# Redesigning an antibody Fv against a PNKP phosphatase domain protein

The target was a polynucleotide kinase (PNKP) phosphatase domain-containing protein from unclassified Gammaproteobacteria.

Target sequence: MANIILCDIDGTVANNDHRQHFLEGKKDWDGFFSELVNDLPIQTIIDKVIQEQVSDKEIVFLTGRPERYRYSTTLWLKEHFDFDFKLLMRNDGDQRNKLEIKKEIFEKNFKSDEIYCVFENDYELIKMWKELSLVTIEVNL

Starting Fv: VH: EVQLLESGPGLVKPSQTLSLTCTVSGGPVLSRNYVSSWIRQHPGKGLEWIGYIFYRGRTYYNPSLKSRVAMSVDTSKNQFSLTLSSVTAADTAVYYCARVSALLAAIDIWGQGTLVTVSS VL: DIQMTQSPSSLSASVGDRVTIACRASQSVSKFLNWYQQKPGKAPKLLIYAADTLHSGVPSRFSGSGSGTDFTLTISSVRPEDFATYFCQQLYDLTLTFGQGTKVDIK

The two are predicted to dock like this:
């Protein structure tokens, strides 16, 4: 049964504009991720995810954020979502692009027929999800 | 320097409600970088987490205590509070308020602790 | 719930000894493993977070290691002030669970 909702975080439910300056010039990834507790919610998308969860769907957040930020990410998500969820993240030290990371995590944990829909904002990831024949809800900033 | 100080009655009768307050000084009781928490330590035993209060005032409780616990915040007094209903002798413990750092993923500040004894 | 098991429950050491305390999680907690020191009558204090990072002001004789399910706290050369109970604690899944503690007695 298609019972799982996959949900991206950055640019989908969390607005990270306030920390983008860390990536200008010499990139400071530690600075960038250390400020994630201050992300503003993208409330319209959060509301849509909650609406879809009401029909007894399992929510899995799938993010390119590194594992060392799991606790702060989980605190932020729990602030905005009252339901239980799973969180799948990039391993620390894995410097591959987010397309490769999310594809690998998906293949290790899921089959396509388990996925009800995917919330995603990144163009290349949206293309990948559609190539896997997943119903993809495209998020614009 | 941020400090946390517990206050409340040291003796509570069985079946009554235990009520404690944590006063925060040197910083705001609510912050996006930190989570306010209550933790207890039974005599001669280990530590048990009770719950969190998040920045927007939402609470998350230990499932084993959820039916009896409530936590709240009063920003005007810079305090957060714990109530535990229907207490028994098993609830006798030292109660700590604590600050959890979201970025360290660790308790970085503990209150001094207050002993609450449940006895008739 | 993620269960945390410490060993040993107690130990005795002489000043200058190397002390090793083990902590095992019932499932992976990644590196979300902390160590606390508690002296009698006092609140715990943070020693090590993220499995291996010393908290500010903690002496360099303390070190932590491990990832996943198996973790170790080491005191390279025990001093008299290290008499205390040591707790490991995870917060991988938001719930804070603690080991039962290891009491270190100094001879």

The site centered on a largely helical stretch from Glu67 to Asp82, where Tyr71 and Leu75 lay among charged residues, and included a neighboring patch from Ser34 to Asn38. Target residues carry no prefix here, while H: and L: mark the antibody's heavy and light chains, each numbered sequentially.

All structures and changes in binding were computed predictions, not measurements. Each variant was built on and compared with the working design, the best obtained up to that point.

## L:S30N

L:Ser30, in CDR-L1, only grazed Glu67. Replacing it with asparagine left predicted affinity about the same. The new side chain made equally marginal contact, apparently adding nothing useful, and the starting Fv remained the working design.

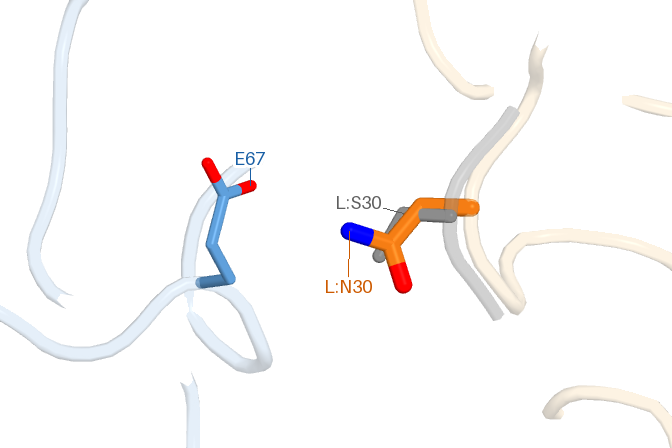
L:S30N beside Glu67, with the old side chain in gray, the new one in orange and the target in blue. These views use one predicted model apiece and draw its polar contacts as dashes; the description keeps to bonds found in a majority of the models.

## H:R56S

In CDR-H2, H:Arg56 lay against Glu79 and hydrogen-bonded to it through the antibody backbone. With serine here, predicted affinity rose, and the variant became the working design.

Serine kept the backbone bond and added a side-chain hydrogen bond to Glu79, although H:Tyr55 lost its backbone bond to that residue. A short hydroxyl group probably suited this carboxylate better than a long arginine that had formed no salt bridge.

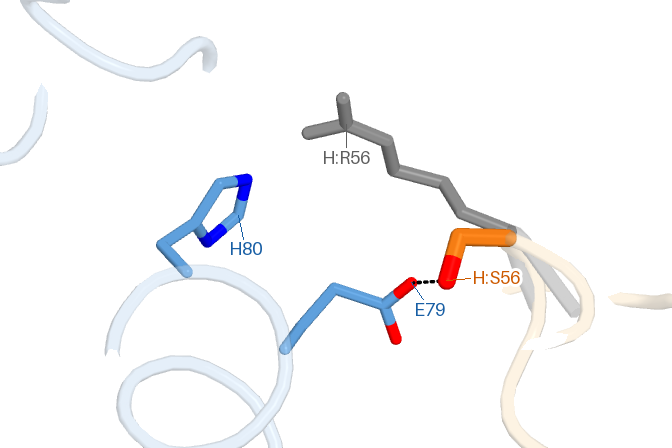
H:R56S with Glu79 and His80.

## H:Y52F and H:A105I

Both original residues met Tyr71: H:Tyr52 of CDR-H2 through a hydrogen bond, and H:Ala105 of CDR-H3 through packing. Predicted binding was far weaker after the double replacement, which was discarded.

The variant could not be placed reliably on the target. Loss of the hydroxyl, crowding by isoleucine, or both could have been responsible.

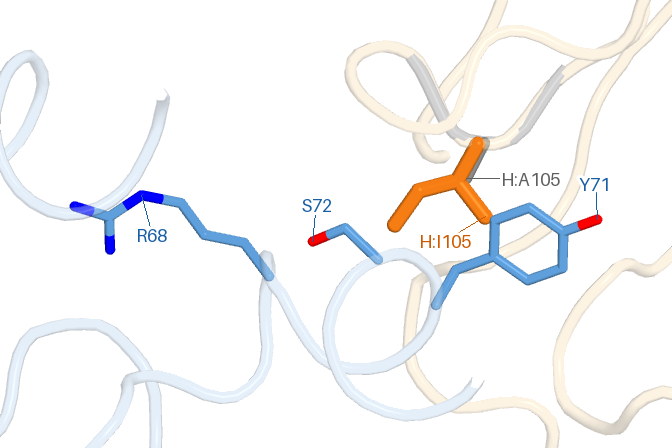
H:A105I, superimposed on the earlier design's pose, near Arg68, Tyr71 and Ser72.

## H:A105L and L:D93K

H:Ala105 rested against Tyr71, which L:Asp93 of CDR-L3 scarcely reached. Together, leucine and lysine were predicted to impair binding severely, and neither was kept.

Again no dependable binding geometry emerged. Extra bulk at H:105 was a recurring suspect, but the charge reversal could also have contributed.

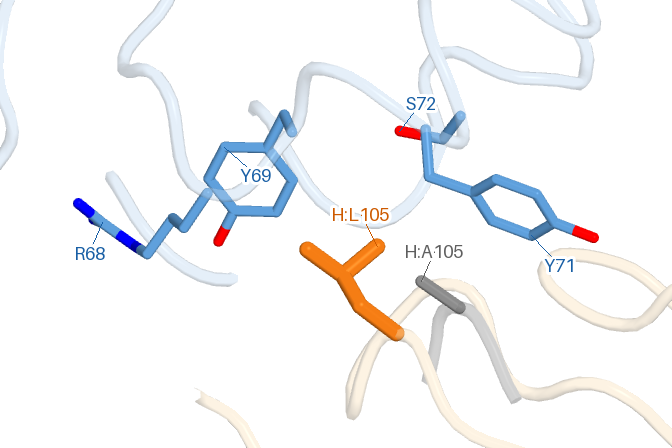
H:A105L among Arg68, Tyr69, Tyr71 and Ser72.

## H:R32K and H:F54L

H:Arg32 of CDR-H1 touched Asn38, while H:Phe54 of CDR-H2 covered Leu75, Lys78 and Glu79. Predicted affinity hardly moved with the two replacements, so the working design stood.

Lysine still met Asn38, and leucine retained Lys78 and Glu79 but not Leu75. Gains elsewhere, including a salt bridge from H:Arg58 to Asp82, may have offset that loss.

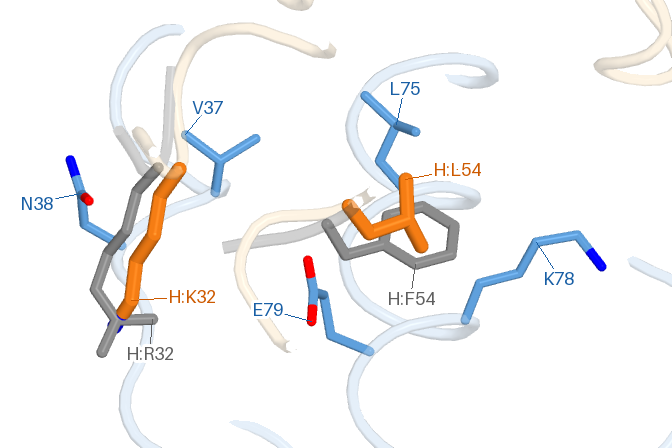
H:R32K and H:F54L with Val37, Asn38, Leu75, Lys78 and Glu79.

## H:N33Y and L:F32H

H:Asn33 of CDR-H1 only brushed Val37 and Asn38, whereas L:Phe32 of CDR-L1 packed against Arg68, Arg70 and Tyr71. The pair of replacements was predicted to improve binding, and both were carried forward.

H:Tyr33 packed against Glu35 and Val37 and hydrogen-bonded to Glu35 and Asn38. L:His32 stayed against Arg68 and Arg70, gave up Tyr71, and hydrogen-bonded to the backbone and side chain of Glu67. Tyrosine's longer reach and histidine's polar ring were both plausible benefits, but this variant could not separate them.

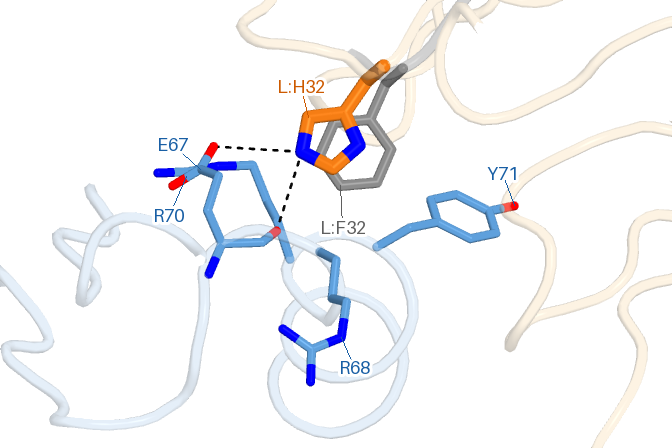
L:F32H with Glu67, Arg68, Arg70 and Tyr71.

## L:L94F

L:Leu94, in CDR-L3, sat against the helix face formed by Tyr71, Thr74, Leu75 and Lys78. Predicted binding was stronger with phenylalanine, which joined the working design.

The ring touched the same residues and probably filled this largely nonpolar surface more completely. Elsewhere, H:Tyr60 regained contact with Lys78, and H:Ala102 lost contact with Ser72.

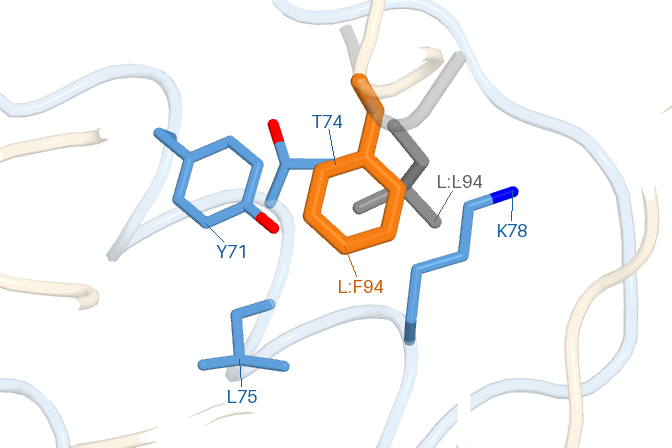
L:L94F against Tyr71, Thr74, Leu75 and Lys78.

## H:S56H and H:A105M

H:Ser56 hydrogen-bonded to Glu79, and H:Ala105 abutted Tyr71. When they became histidine and methionine, predicted affinity fell sharply, and the variant was dropped.

Methionine reached Arg68 as well as Tyr71. Histidine still bonded to Glu79, but the backbone bonds from H:55 and H:56 disappeared. Either larger residue might have disturbed the fit, although enlargement of H:105 had now accompanied a steep predicted loss three times.

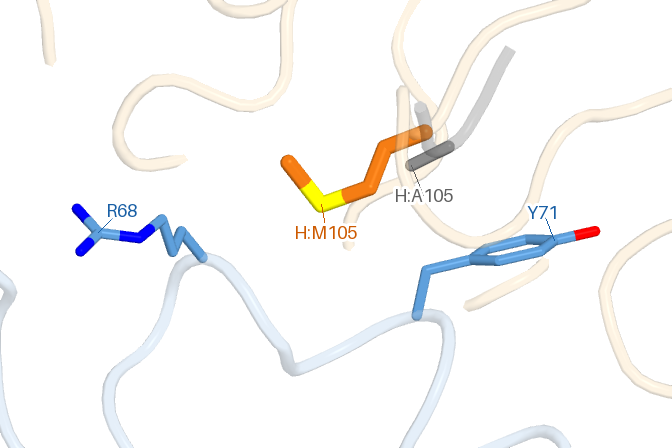
H:A105M beside Arg68 and Tyr71.

## H:R58W

H:Arg58, in CDR-H2, lay against Glu79, hydrogen-bonded to its backbone and formed a salt bridge with Asp82. Predicted affinity was lower with tryptophan, so arginine stayed.

Tryptophan made only glancing contact with Lys78, and H:Tyr55 and H:Ser56 lost hydrogen bonds to Glu79. The bulky ring seemed to have unsettled its own loop.

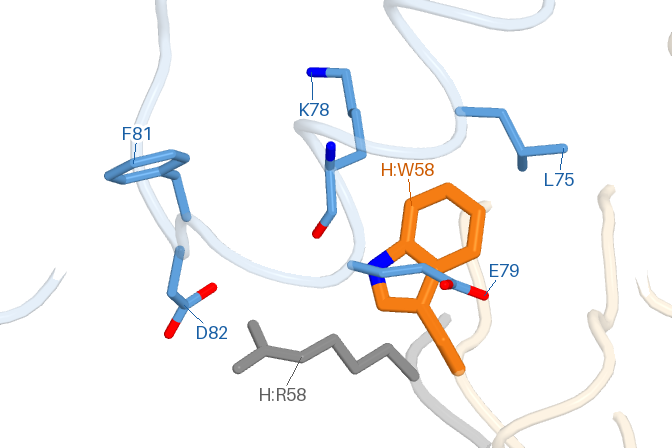
H:R58W near Leu75, Lys78, Glu79, Phe81 and Asp82.

## H:R58G

Glycine removed the side chain with which H:Arg58 engaged Glu79 and Asp82. Predicted binding was essentially unchanged, and the working design was retained.

Glycine made no persistent contact with the target. The salt bridge therefore appeared dispensable, suggesting that tryptophan's penalty arose from its bulk more than from the loss of arginine.

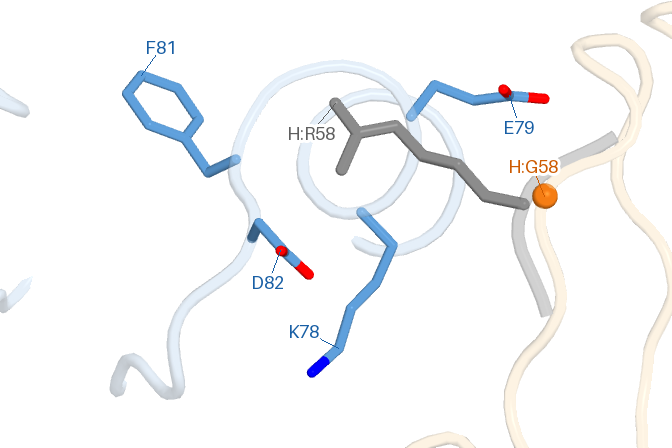
H:R58G with Lys78, Glu79, Phe81 and Asp82.

## L:H32R

L:His32 bonded to the backbone and side chain of Glu67 while resting against Arg68 and Arg70. Arginine was predicted to impair binding and was not adopted.

It kept the bond to the Glu67 backbone and the Arg68 contact but lost the rest, and L:Ser30 no longer packed against Glu67. A long, positive side chain probably fitted poorly beside the target's arginines.

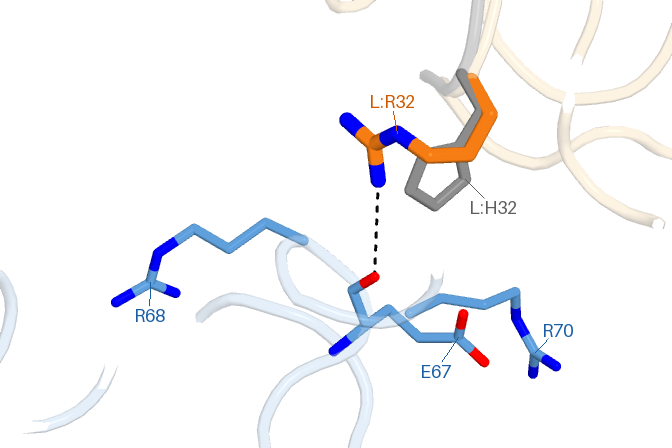
L:H32R with Glu67, Arg68 and Arg70.

## H:R58K

This replacement preserved the charge of H:Arg58, the partner of Glu79 and Asp82. Predicted affinity stayed level, and the working design did not change.

Lysine maintained the salt bridge and hydrogen-bonded to the backbone of Lys78 instead of Glu79, apparently an even exchange.

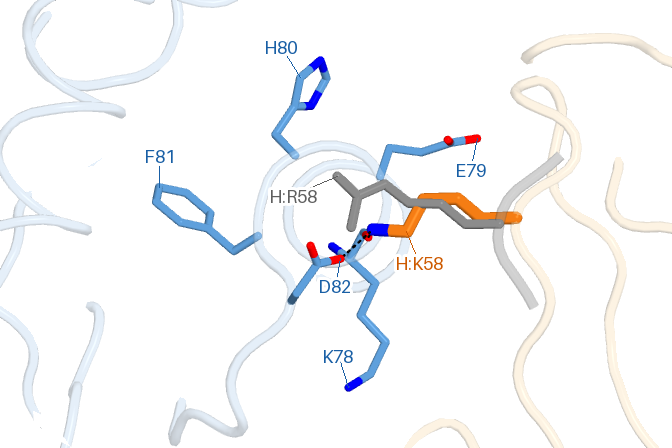
H:R58K alongside the target segment from Lys78 to Asp82.

## H:R58I and L:S30R

H:Arg58 engaged Glu79 and Asp82 at one end of the helix, and L:Ser30 touched Glu67 at the other. Replacing both made little difference to predicted binding, and neither replacement was retained.

Isoleucine simply packed against Glu79. L:Arg30 gained a salt bridge with Glu67 and a hydrogen bond to Asn91, but it approached the like-charged Arg70, to which L:Tyr92 lost its hydrogen bond. The gains and costs may have cancelled.

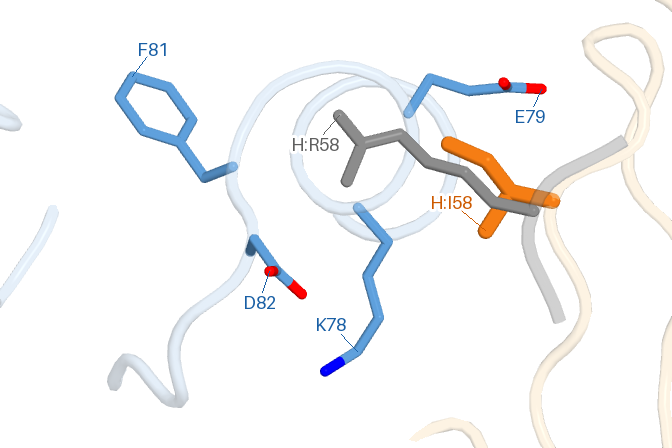
H:R58I near Lys78, Glu79, Phe81 and Asp82.

## H:F54L

H:Phe54, which covered Leu75, Lys78 and Glu79, was now replaced on its own. Predicted affinity was much as before, so phenylalanine remained.

Leucine reached the same residues, and H:Tyr60 gained a hydrogen bond to the Lys78 backbone. Nonpolar packing seemed sufficient here without an aromatic ring.

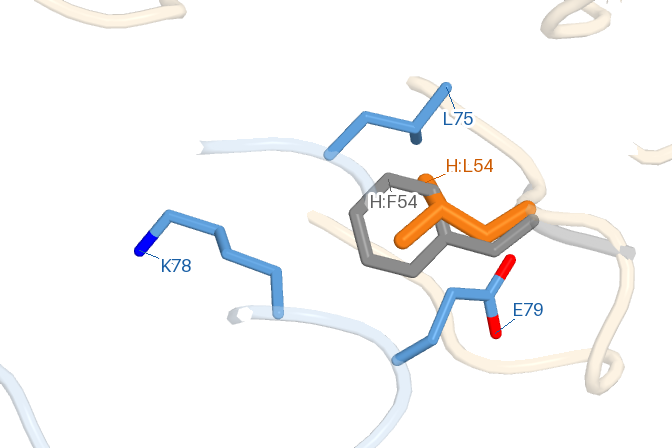
H:F54L against Leu75, Lys78 and Glu79.

## L:H32W

A larger ring took the place of L:His32, which contacted Glu67, Arg68 and Arg70. Predicted binding was weaker, and histidine was kept.

Tryptophan packed only against Arg68, with no hydrogen bonds to Glu67, and L:Ser30 again lost its Glu67 contact. Like arginine, it was probably too large to reproduce histidine's bonding geometry.

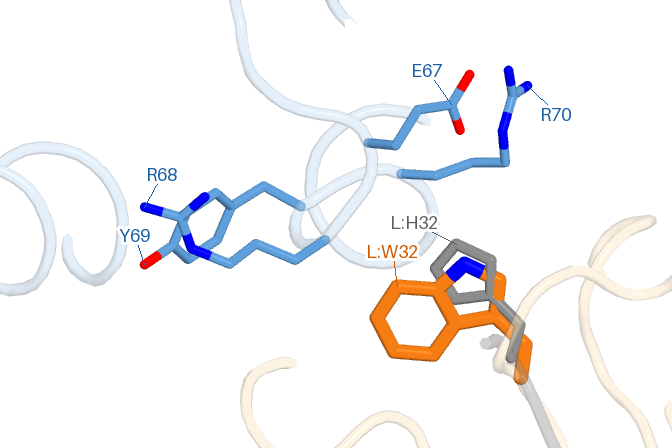
L:H32W with Glu67, Arg68, Tyr69 and Arg70.

## H:Y33F

H:Tyr33 hydrogen-bonded to Glu35 and Asn38 and lay against Glu35 and Val37. Removing its hydroxyl left predicted affinity nearly unchanged, and tyrosine stayed.

Phenylalanine lost the hydrogen bonds but packed against Val37 and Asn38. Whatever this position contributed therefore seemed to come mainly from the ring.

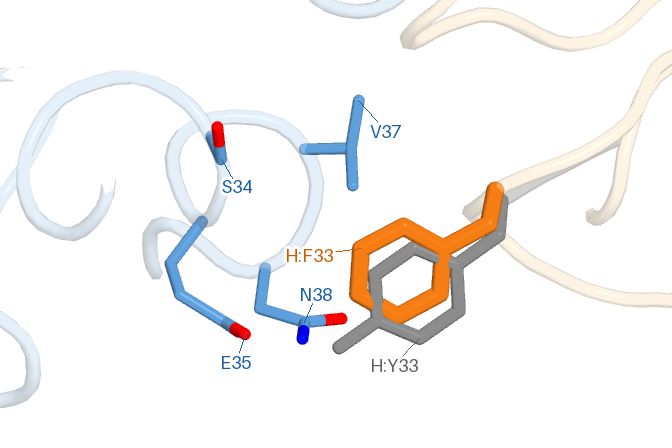
H:Y33F with Ser34, Glu35, Val37 and Asn38.

## The combination of H:N33Y, H:R56S, L:F32H and L:L94F

The best design overall carried these four replacements. Its predicted affinity was far higher than that of the starting Fv, and its interface was modelled with confidence.

Final Fv: VH: EVQLLESGPGLVKPSQTLSLTCTVSGGPVLSRYYVSSWIRQHPGKGLEWIGYIFYSGRTYYNPSLKSRVAMSVDTSKNQFSLTLSSVTAADTAVYYCARVSALLAAIDIWGQGTLVTVSS VL: DIQMTQSPSSLSASVGDRVTIACRASQSVSKHLNWYQQKPGKAPKLLIYAADTLHSGVPSRFSGSGSGTDFTLTISSVRPEDFATYFCQQLYDFTLTFGQGTKVDIK

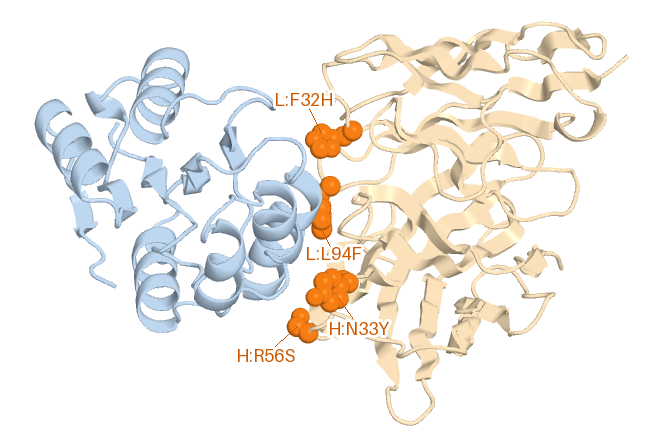
The final complex, with the target in pale blue, the Fv in pale orange and the replaced side chains as orange spheres.

## What the target wanted from a binder

The predictions favored nonpolar packing on the helix around Tyr71 and Leu75, with phenylalanine preferred to leucine at L:94. H:Val35, H:Tyr52, H:Val100, H:Ala105 and L:Leu91 completed this core, and either phenylalanine or leucine served at H:54.

At the acidic flanks, they favored compact hydrogen-bonding residues: serine at H:56 for Glu79 and histidine at L:32 for Glu67. An aromatic ring at H:33 covered the Val37 patch about equally well with or without a hydroxyl. Peripheral salt bridges offered no evident advantage, and H:58 accepted glycine, lysine or isoleucine in place of arginine.

The predictions argued against tryptophan at H:58 and against arginine or tryptophan at L:32. They also favored keeping H:105 small, since every enlargement accompanied a large fall in predicted affinity, although each came with a second replacement that may have shared the blame.